Editing a nanobody against ribonuclease P protein

The target, ribonuclease P protein component from Pseudomonadota: MPGPAADAQTGHRPQGFPIRLRLTRAADFEAVFKQGRRSADRLFTVLYRPSGFEHSRLGMTTSAKRLRTAVARNRVRRQVRESFRQGGIRDLGLDIVVLVRETAATATNADIRSSLAGHWRRLQRDMLPQS

The starting nanobody, numbered sequentially along the chain: QVQLVESGGGLVQAGGSLRLSCAASGLTFSKYTMGWFRQAPGKEREFVAAISRRGRTYYADSVKGRFTISRDNSKNTQYLQMNSLKPEDTAVYYCAASKFARPLREGEYGYWGQGTQVTVSS

Co-folded model of the target and the binder:
């Protein structure tokens, strides 16, 4: 599902989410969908594969079909970006696509944060430890 | 910069042997699973063998019993000993590295070499 990721059109993000950390090309999304590993829970499906860089890149898909309002979509996108920034996965060298499930629209911010943290721990378990 | 450089390819008669090497630089070799893939003309790249950081080995069914993968972390090098070669083994062989613990699919490897040709004549 190559999609209009929320950040595909942006230039600068000086507050810790620069464009190099974003997955923007349709071909890169497709590679993650076809070749990636999968972690799923009630709120999110997280797909991931090696990026070919030392850093990770984040893409996400939301749809009006699953999240009916722009407010709901923007809330979830913000939570995902903040969790990626803070979750200790930026240096794992993964291309990561977060698929937002309909249930995330009514989940609290705390539930969303807890779900994403659990996904990041699972991704880390697949990887060889750094230290 | 991560580099993986294969060597040891060549032309060999059916039933013969070759030993491939892959020297790695720009990564902490002991923290990676190392693998070999191959691609014959007109075919998709396929898994051949992998060796985990602790030395557990995995082989494609088509090469089991004939190929042996190994690694020497002190030399940042992995090896593929190929015995009882058949014309069907003719391919470009690629070294690959992954941070995943058990990467059995091509898409789970993040670093790749340029490949070395192996040609097995009948």
């Amino acid at each position: 599902m190559p999609g209009p990721a929320a950040d595909a059109q942006t230039g600068h993000r000086p507050q810790g989410f620069p464009i190099r950390l974003r997955l923007t090309r349709a071909a890169d999304f497709e590679a993650v969908f076809k070749q990636g590993r999968r972690s799923a829970d009630r709120l999110f499906t997280v797909l991931y594969r090696p990026s070919g860089f030392e850093h990770s890149r984040l893409g996400m898909t939301t749809s009006a079909k699953r999240l009916r309002t722009a407010v709901a979509r923007n809330r979830v996108r913000r939570q995902v970006r903040e969790s990626f920034r803070q979750g200790g996965i930026r240096d794992l060298g993964l291309d990561i696509v977060v698929l937002v499930r309909e249930t995330a629209a009514t989940a609290t911010n705390a539930d969303i944060r807890s779900s994403l943290a659990g996904h990041w721990r699972r991704l880390q378990r697949d990887m060889l430890p750094q230290s | 910069q991560v580099q993986l450089v294969e060597s040891g390819g060549g032309l060999v008669q059916a039933g013969g042997s070759l030993r491939l090497s892959c020297a790695a630089s720009g990564l902490t070799f002991s923290k990676y699973t190392m693998g070999w893939f191959r691609q014959a003309p007109g075919k998709e790249r396929e898994f051949v063998a992998a060796i985990s950081r602790r030395g557990r080995t995995y082989y494609a069914d088509s090469v089991k019993g004939r190929f042996t993968i190994s690694r020497d972390n002190s030399k940042n090098t992995q090896y593929l000993q190929m015995n009882s070669l058949k014309p069907e083994d003719t391919a470009v062989y690629y070294c690959a590295a992954s941070k995943f613990a058990r990467p059995l699919r091509e898409g789970e490897y993040g670093y790749w070499g340029q490949g070395t040709q192996v040609t097995v004549s009948s």

Nothing here is measured in a lab; every structure and every outcome is a computer prediction.

1. The first edit is lysine 99 to arginine, in the binder's CDR3 loop. The lysine rests against target Met127 and forms a backbone hydrogen bond with target Leu128. This variant is predicted to be a stronger binder than the starting design and becomes the running best. Arg99 touches target Leu92 as well as Met127, so its longer, broader side chain may fill the site better.

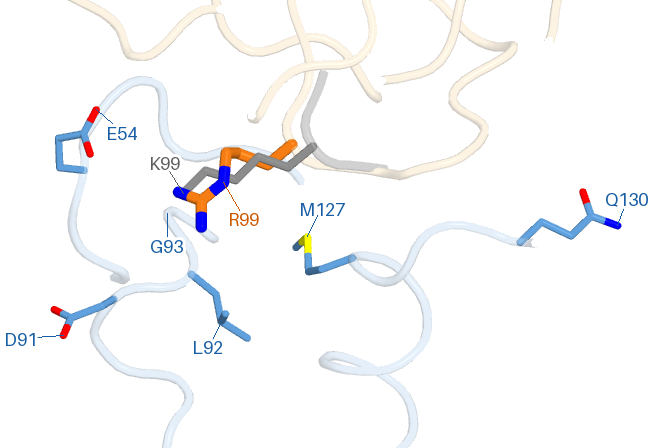
Lysine 99 to arginine, with the old side chain gray, the new one orange and target residues, including Leu92 and Met127, blue. Each close-up shows one of several predicted models, with close polar atoms joined by dashes; a bond that most other predictions lack is treated as absent in the text.

2. Next comes tyrosine 58 to leucine, in CDR2, where the tyrosine has no lasting contact with the target. Interaction is expected to be essentially unaffected, and the edit is not kept. Leucine finds no steady partner either, which probably explains the indifference.

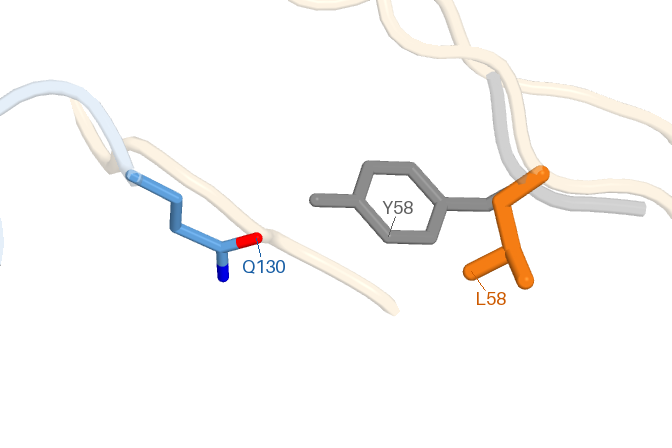
Tyrosine 58 to leucine, shown with target Gln130.

3. This variant pairs serine 52 to phenylalanine, in CDR2, with proline 103 to alanine, in CDR3. The serine has no steady target partner, and the proline only grazes target Arg37. The result is a predicted gain in affinity, and both edits join the running best. Contacts at both positions stay as they were, but binder Lys31 and Tyr32 now hydrogen-bond to target Gln130. Binder Tyr32 leaves target Glu54, and binder Arg53 and Arg54 leave target Pro129. The loops may have resettled, though neither edit can take the credit alone.

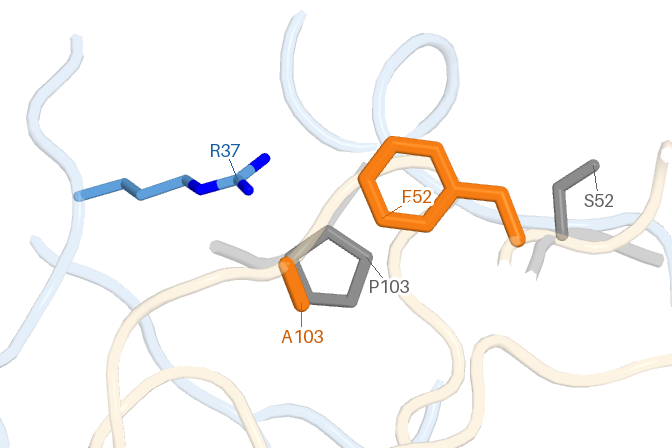
Proline 103 to alanine and serine 52 to phenylalanine, with target Arg37.

4. The edit is arginine 105 to glutamine, in CDR3. The arginine hydrogen-bonds to the backbone of target Gln35 but lies near another positive charge, target Arg37. In predicted binding, the variant is about level with the running best, so Arg105 stays. Gln105 holds no steady contact, and the lost bond and the relieved repulsion may roughly cancel.

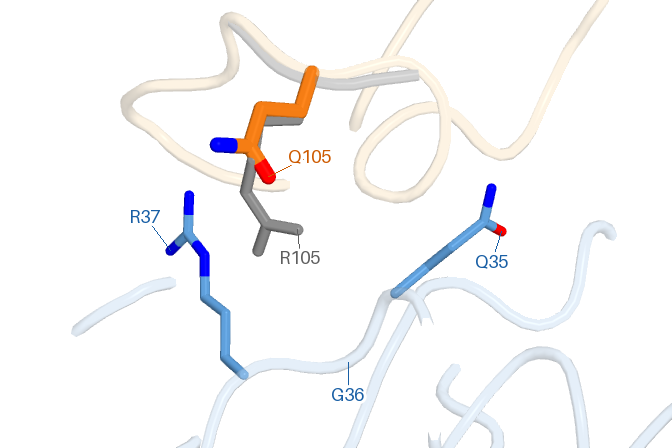
Arginine 105 to glutamine, with target Gln35, Gly36 and Arg37.

5. Two CDR3 edits come together, arginine 102 to lysine and glycine 110 to aspartate. The arginine's backbone hydrogen-bonds to target Arg37, while the glycine brushes target Pro50 and Gly52. Interaction is predicted to be strongly disfavoured, and both edits are dropped. Lys102 keeps the backbone bond and Asp110 presses against target Pro50, but binder Arg99 loses contacts with target Asp91 and Leu92. A side chain at position 110 might displace the loop, although the two effects cannot be separated.

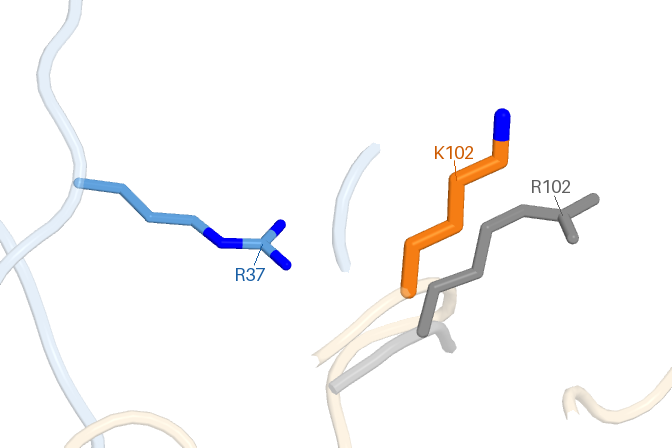
Arginine 102 to lysine, with target Arg37.

6. Here arginine 99 to lysine accompanies glycine 107 to serine, also in CDR3. In the running best, Arg99 hydrogen-bonds to the target backbone at Asp91, Leu92 and Leu128, and Gly107 bonds through its own backbone to target Arg49. The computed outcome is a large loss in affinity, so neither edit is kept. Lys99 forms a salt bridge with target Glu54 but lacks the Asp91 and Leu92 bonds, and Ser107 trades the Arg49 bond for contact with target Gln35. Either exchange could be costly.

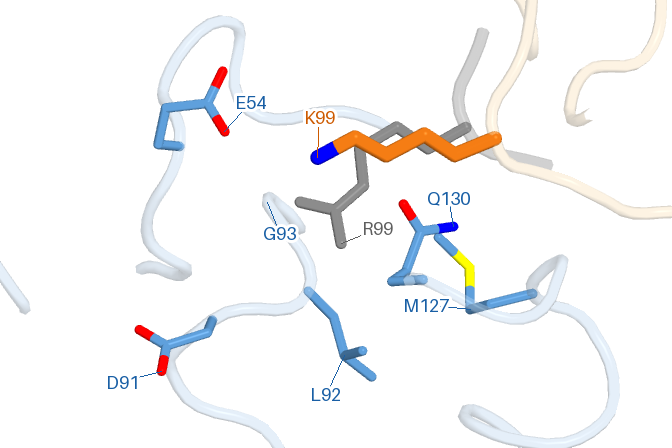
Arginine 99 to lysine, with target residues including Glu54, Asp91 and Leu92.

7. Phenylalanine 100 to tyrosine adds a hydroxyl to a CDR3 ring nestled among target Arg37, Tyr48, Arg49, Pro50, Leu94, Asp126 and Met127. The variant is modelled as a much weaker binder than the running best and is set aside. Tyr100 hydrogen-bonds to the backbone of target Tyr48, but its packing shrinks to Arg37, Pro50 and Met127. The pocket seems unable to take the hydroxyl without unseating the ring.

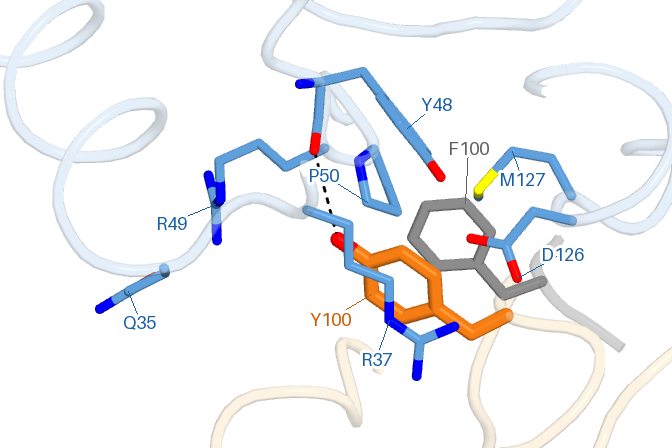
Phenylalanine 100 to tyrosine, with target residues including Arg37, Tyr48, Pro50 and Met127.

8. Glycine 107 to glutamine alters, on its own, the residue whose backbone bonds to target Arg49. Interaction is expected to be disfavoured, and the glycine stays. Like serine, glutamine meets target Gln35 and gives up the Arg49 bond, while binder Tyr111 comes away from target Gly52. A side chain here probably keeps the loop from lying close to the target strand.

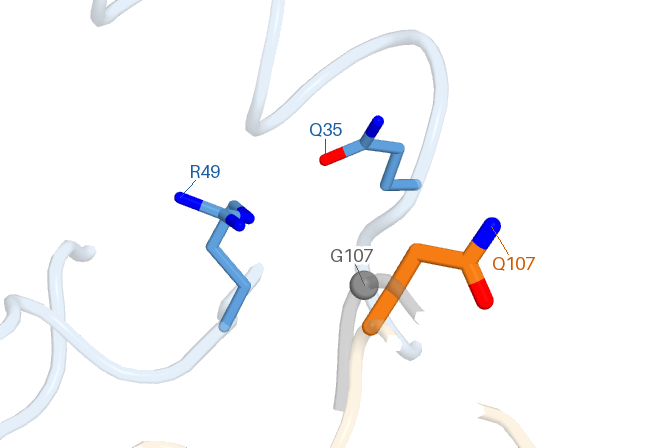
Glycine 107 to glutamine, with target Gln35 and Arg49.

9. Phenylalanine 100 to glutamate replaces the ring held among target Tyr48, Pro50, Leu94 and Met127. The prediction is a large loss in affinity, and the edit is discarded. No reliable bound arrangement emerges, so there are no new contacts to read. Removing the ring and putting a charge in a largely nonpolar pocket is the likely cause.

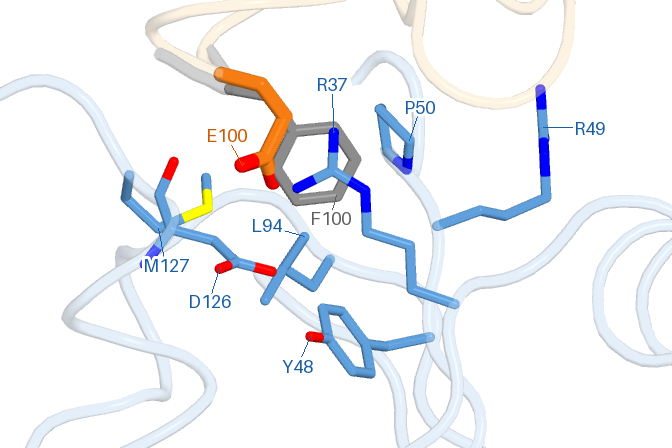
Phenylalanine 100 to glutamate, overlaid on the earlier design's pose, with target residues including Tyr48, Leu94 and Met127.

10. The next edit is arginine 99 to tyrosine. Besides bonding to the target backbone, the arginine lies against target Leu92 and Gln130. This variant is predicted to bind far more weakly than the running best and is not kept. Tyr99 contacts target Gly93 and Met127 instead, and binder Lys31 and Tyr32 release target Gln130. Its hydrogen bond to the Gly93 backbone seems a poor substitute for arginine's bonds to Asp91 and Leu92.

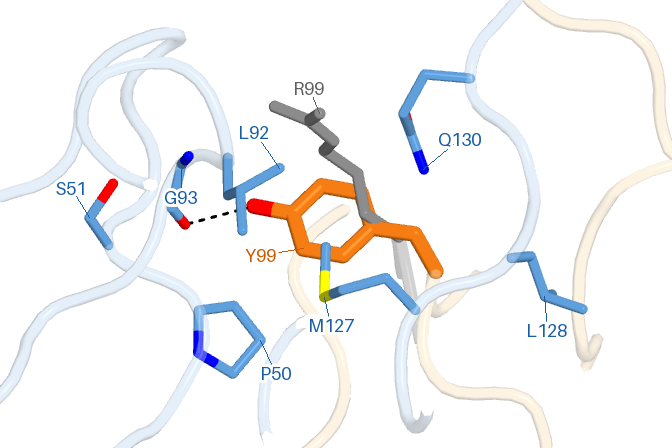
Arginine 99 to tyrosine, with target residues including Leu92, Gly93, Met127 and Gln130.

11. Arginine 99 to tryptophan puts a larger ring in place of the side chain that bonds to target Asp91 and Leu92. Interaction is computed to be heavily disfavoured, so arginine remains. Trp99 bonds to the backbone of target Leu92 and leans on target Pro50 and Met127, but it misses Asp91, and binder Lys31 and Tyr32 again let go of target Gln130. The site appears to suit arginine's reach and spread of hydrogen-bond donors better than aromatic bulk.

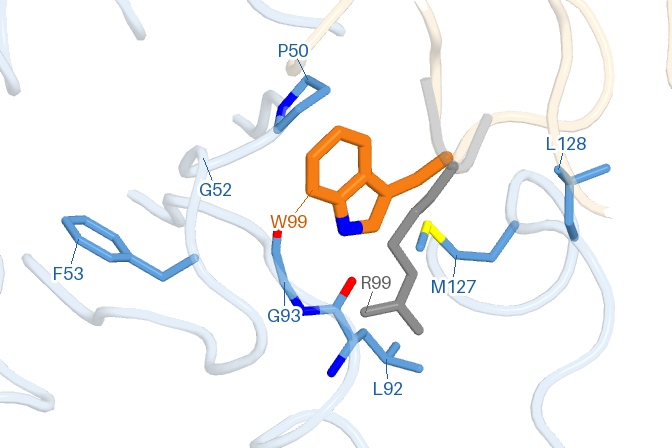
Arginine 99 to tryptophan, with target residues including Pro50, Leu92 and Met127.

12. Arginine 102 to tyrosine changes a residue that holds target Arg37 through its backbone. The modelled result is a large drop in affinity, and the running best stands. Tyr102 retains that bond, so the local contacts do not explain the drop. Binder Lys31 and Tyr32 lose their hold on target Gln130, which suggests an indirect effect.

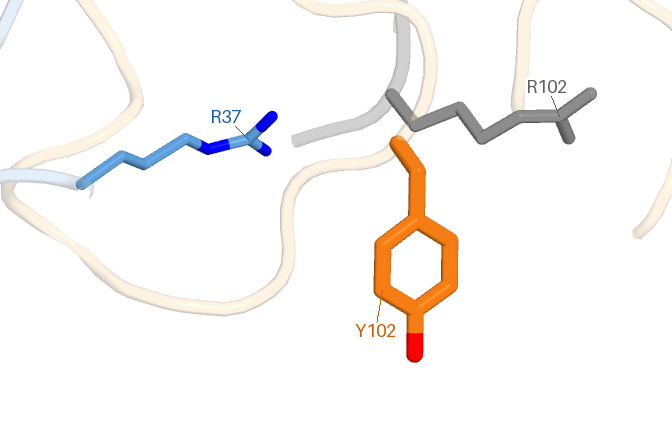
Arginine 102 to tyrosine, with target Arg37.

13. This variant combines arginine 105 to lysine with glutamate 108 to tyrosine, both in CDR3. The arginine bonds to the backbone of target Gln35, and the glutamate forms a salt bridge with target Arg37. The variant is expected to be a far weaker binder than the running best, and both edits are dropped. It cannot be placed on the target with confidence. Since position 105 tolerates glutamine, removal of the salt bridge is the likelier cause, though it is not tested alone.

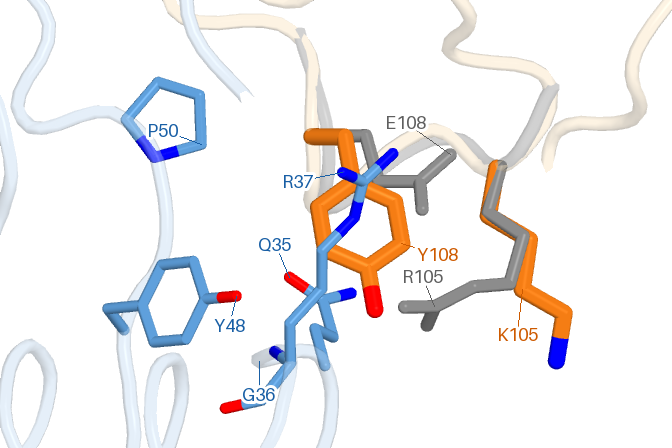
Arginine 105 to lysine and glutamate 108 to tyrosine, overlaid on the earlier design's pose, with target residues including Gln35 and Arg37.

14. Glutamate 108 to aspartate shortens the acidic partner of target Arg37 by one carbon. Interaction is predicted to be favoured, and the variant becomes the running best. Asp108 preserves the salt bridge, although packing is lost between binder Tyr32 and target Gln130 and between binder Phe100 and target Arg49. No new contact accounts for the gain; perhaps the shorter side chain gives up less freedom when it pairs.

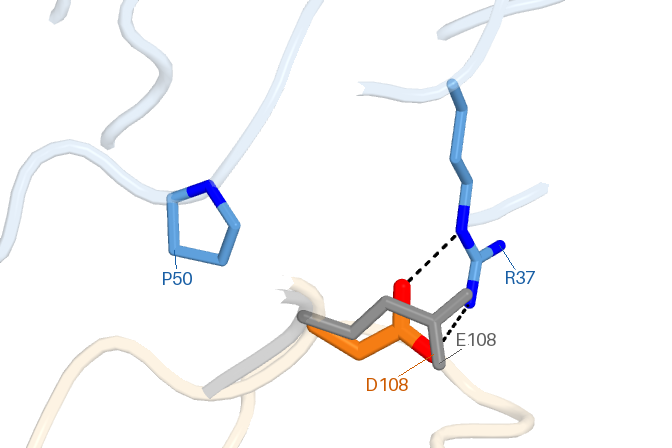
Glutamate 108 to aspartate, with target Arg37 and Pro50.

15. Alanine 103 to asparagine changes a residue that only skims target Arg37. The computed effect is a large loss in affinity, so alanine stays. Asparagine touches Arg37 just as lightly, and the contacts offer no explanation. A larger, polar side chain might change the shape the loop prefers.

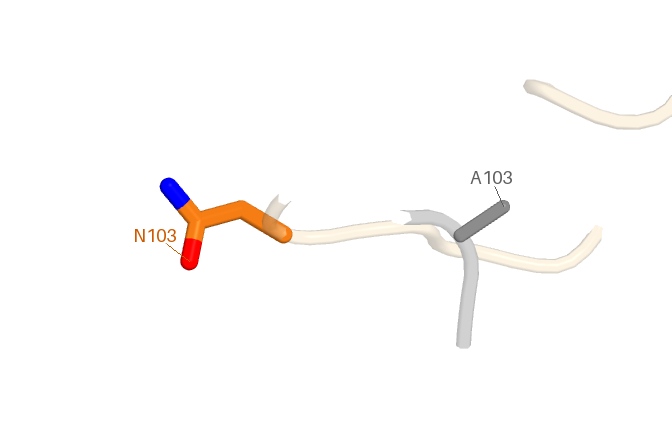
Alanine 103 to asparagine, with the old binder overlaid on the new pose and no target residue near enough to draw.

16. Tyrosine 109 to phenylalanine removes a hydroxyl from a CDR3 residue in slight contact with target Arg49 and Pro50. The variant is predicted to bind much more weakly than the running best and is not kept. Its placement on the target is uncertain, and such light contacts do not explain the loss. The hydroxyl may help support the binder's own loop.

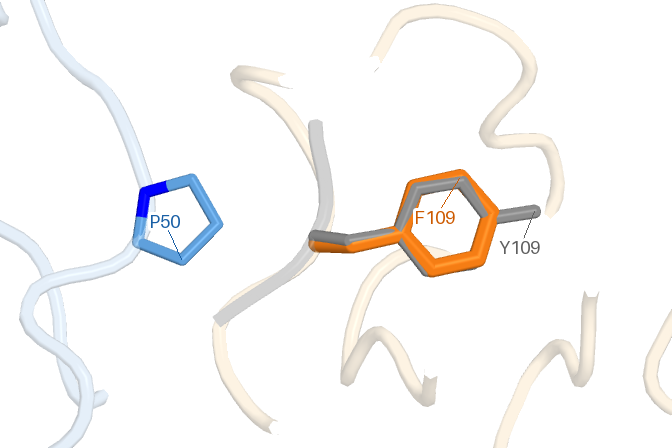
Tyrosine 109 to phenylalanine, overlaid on the earlier design's pose, with target Pro50.

The best design overall is variant 14, which carries serine 52 to phenylalanine, lysine 99 to arginine, proline 103 to alanine and glutamate 108 to aspartate. It is predicted to bind far better than the starting nanobody, and its interface is modelled with confidence.

Its sequence: QVQLVESGGGLVQAGGSLRLSCAASGLTFSKYTMGWFRQAPGKEREFVAAIFRRGRTYYADSVKGRFTISRDNSKNTQYLQMNSLKPEDTAVYYCAASRFARALREGDYGYWGQGTQVTVSS

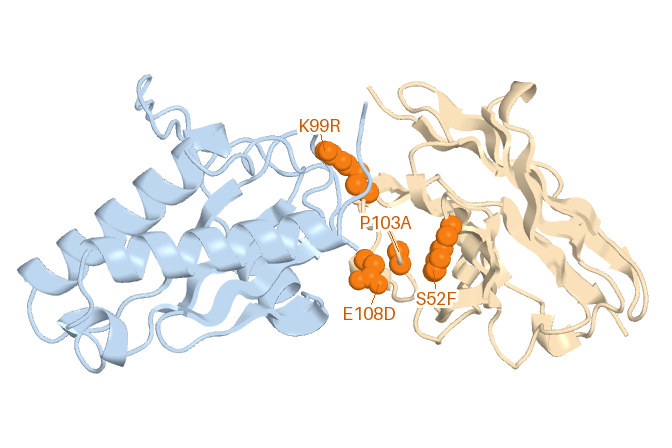
The whole final complex, with the target pale blue, the binder pale orange and side chains that differ from the start as orange spheres.

Against this target, the predictions favour an interface carried by CDR3. Binder position 100 does best with phenylalanine, seated among target Tyr48, Pro50, Leu94 and Met127. Position 99 prefers arginine, which reaches the target backbone at Asp91 and Leu92. Position 108 calls for an acid facing target Arg37, with aspartate ahead of glutamate. Backbone hydrogen bonds from binder Arg99, Ala101, Arg102 and Gly107 secure the loop to target Leu128, Asp126, Arg37 and Arg49, respectively.

The predictions argue against a hydroxyl or negative charge at binder position 100, lysine or aromatic rings at 99, and replacing the glycine at 107. Positions 58 and 105 tolerate leucine and glutamine, respectively, but sparse contact does not make a side chain free to change: binder Arg102, Ala103 and Tyr109 are best left in place.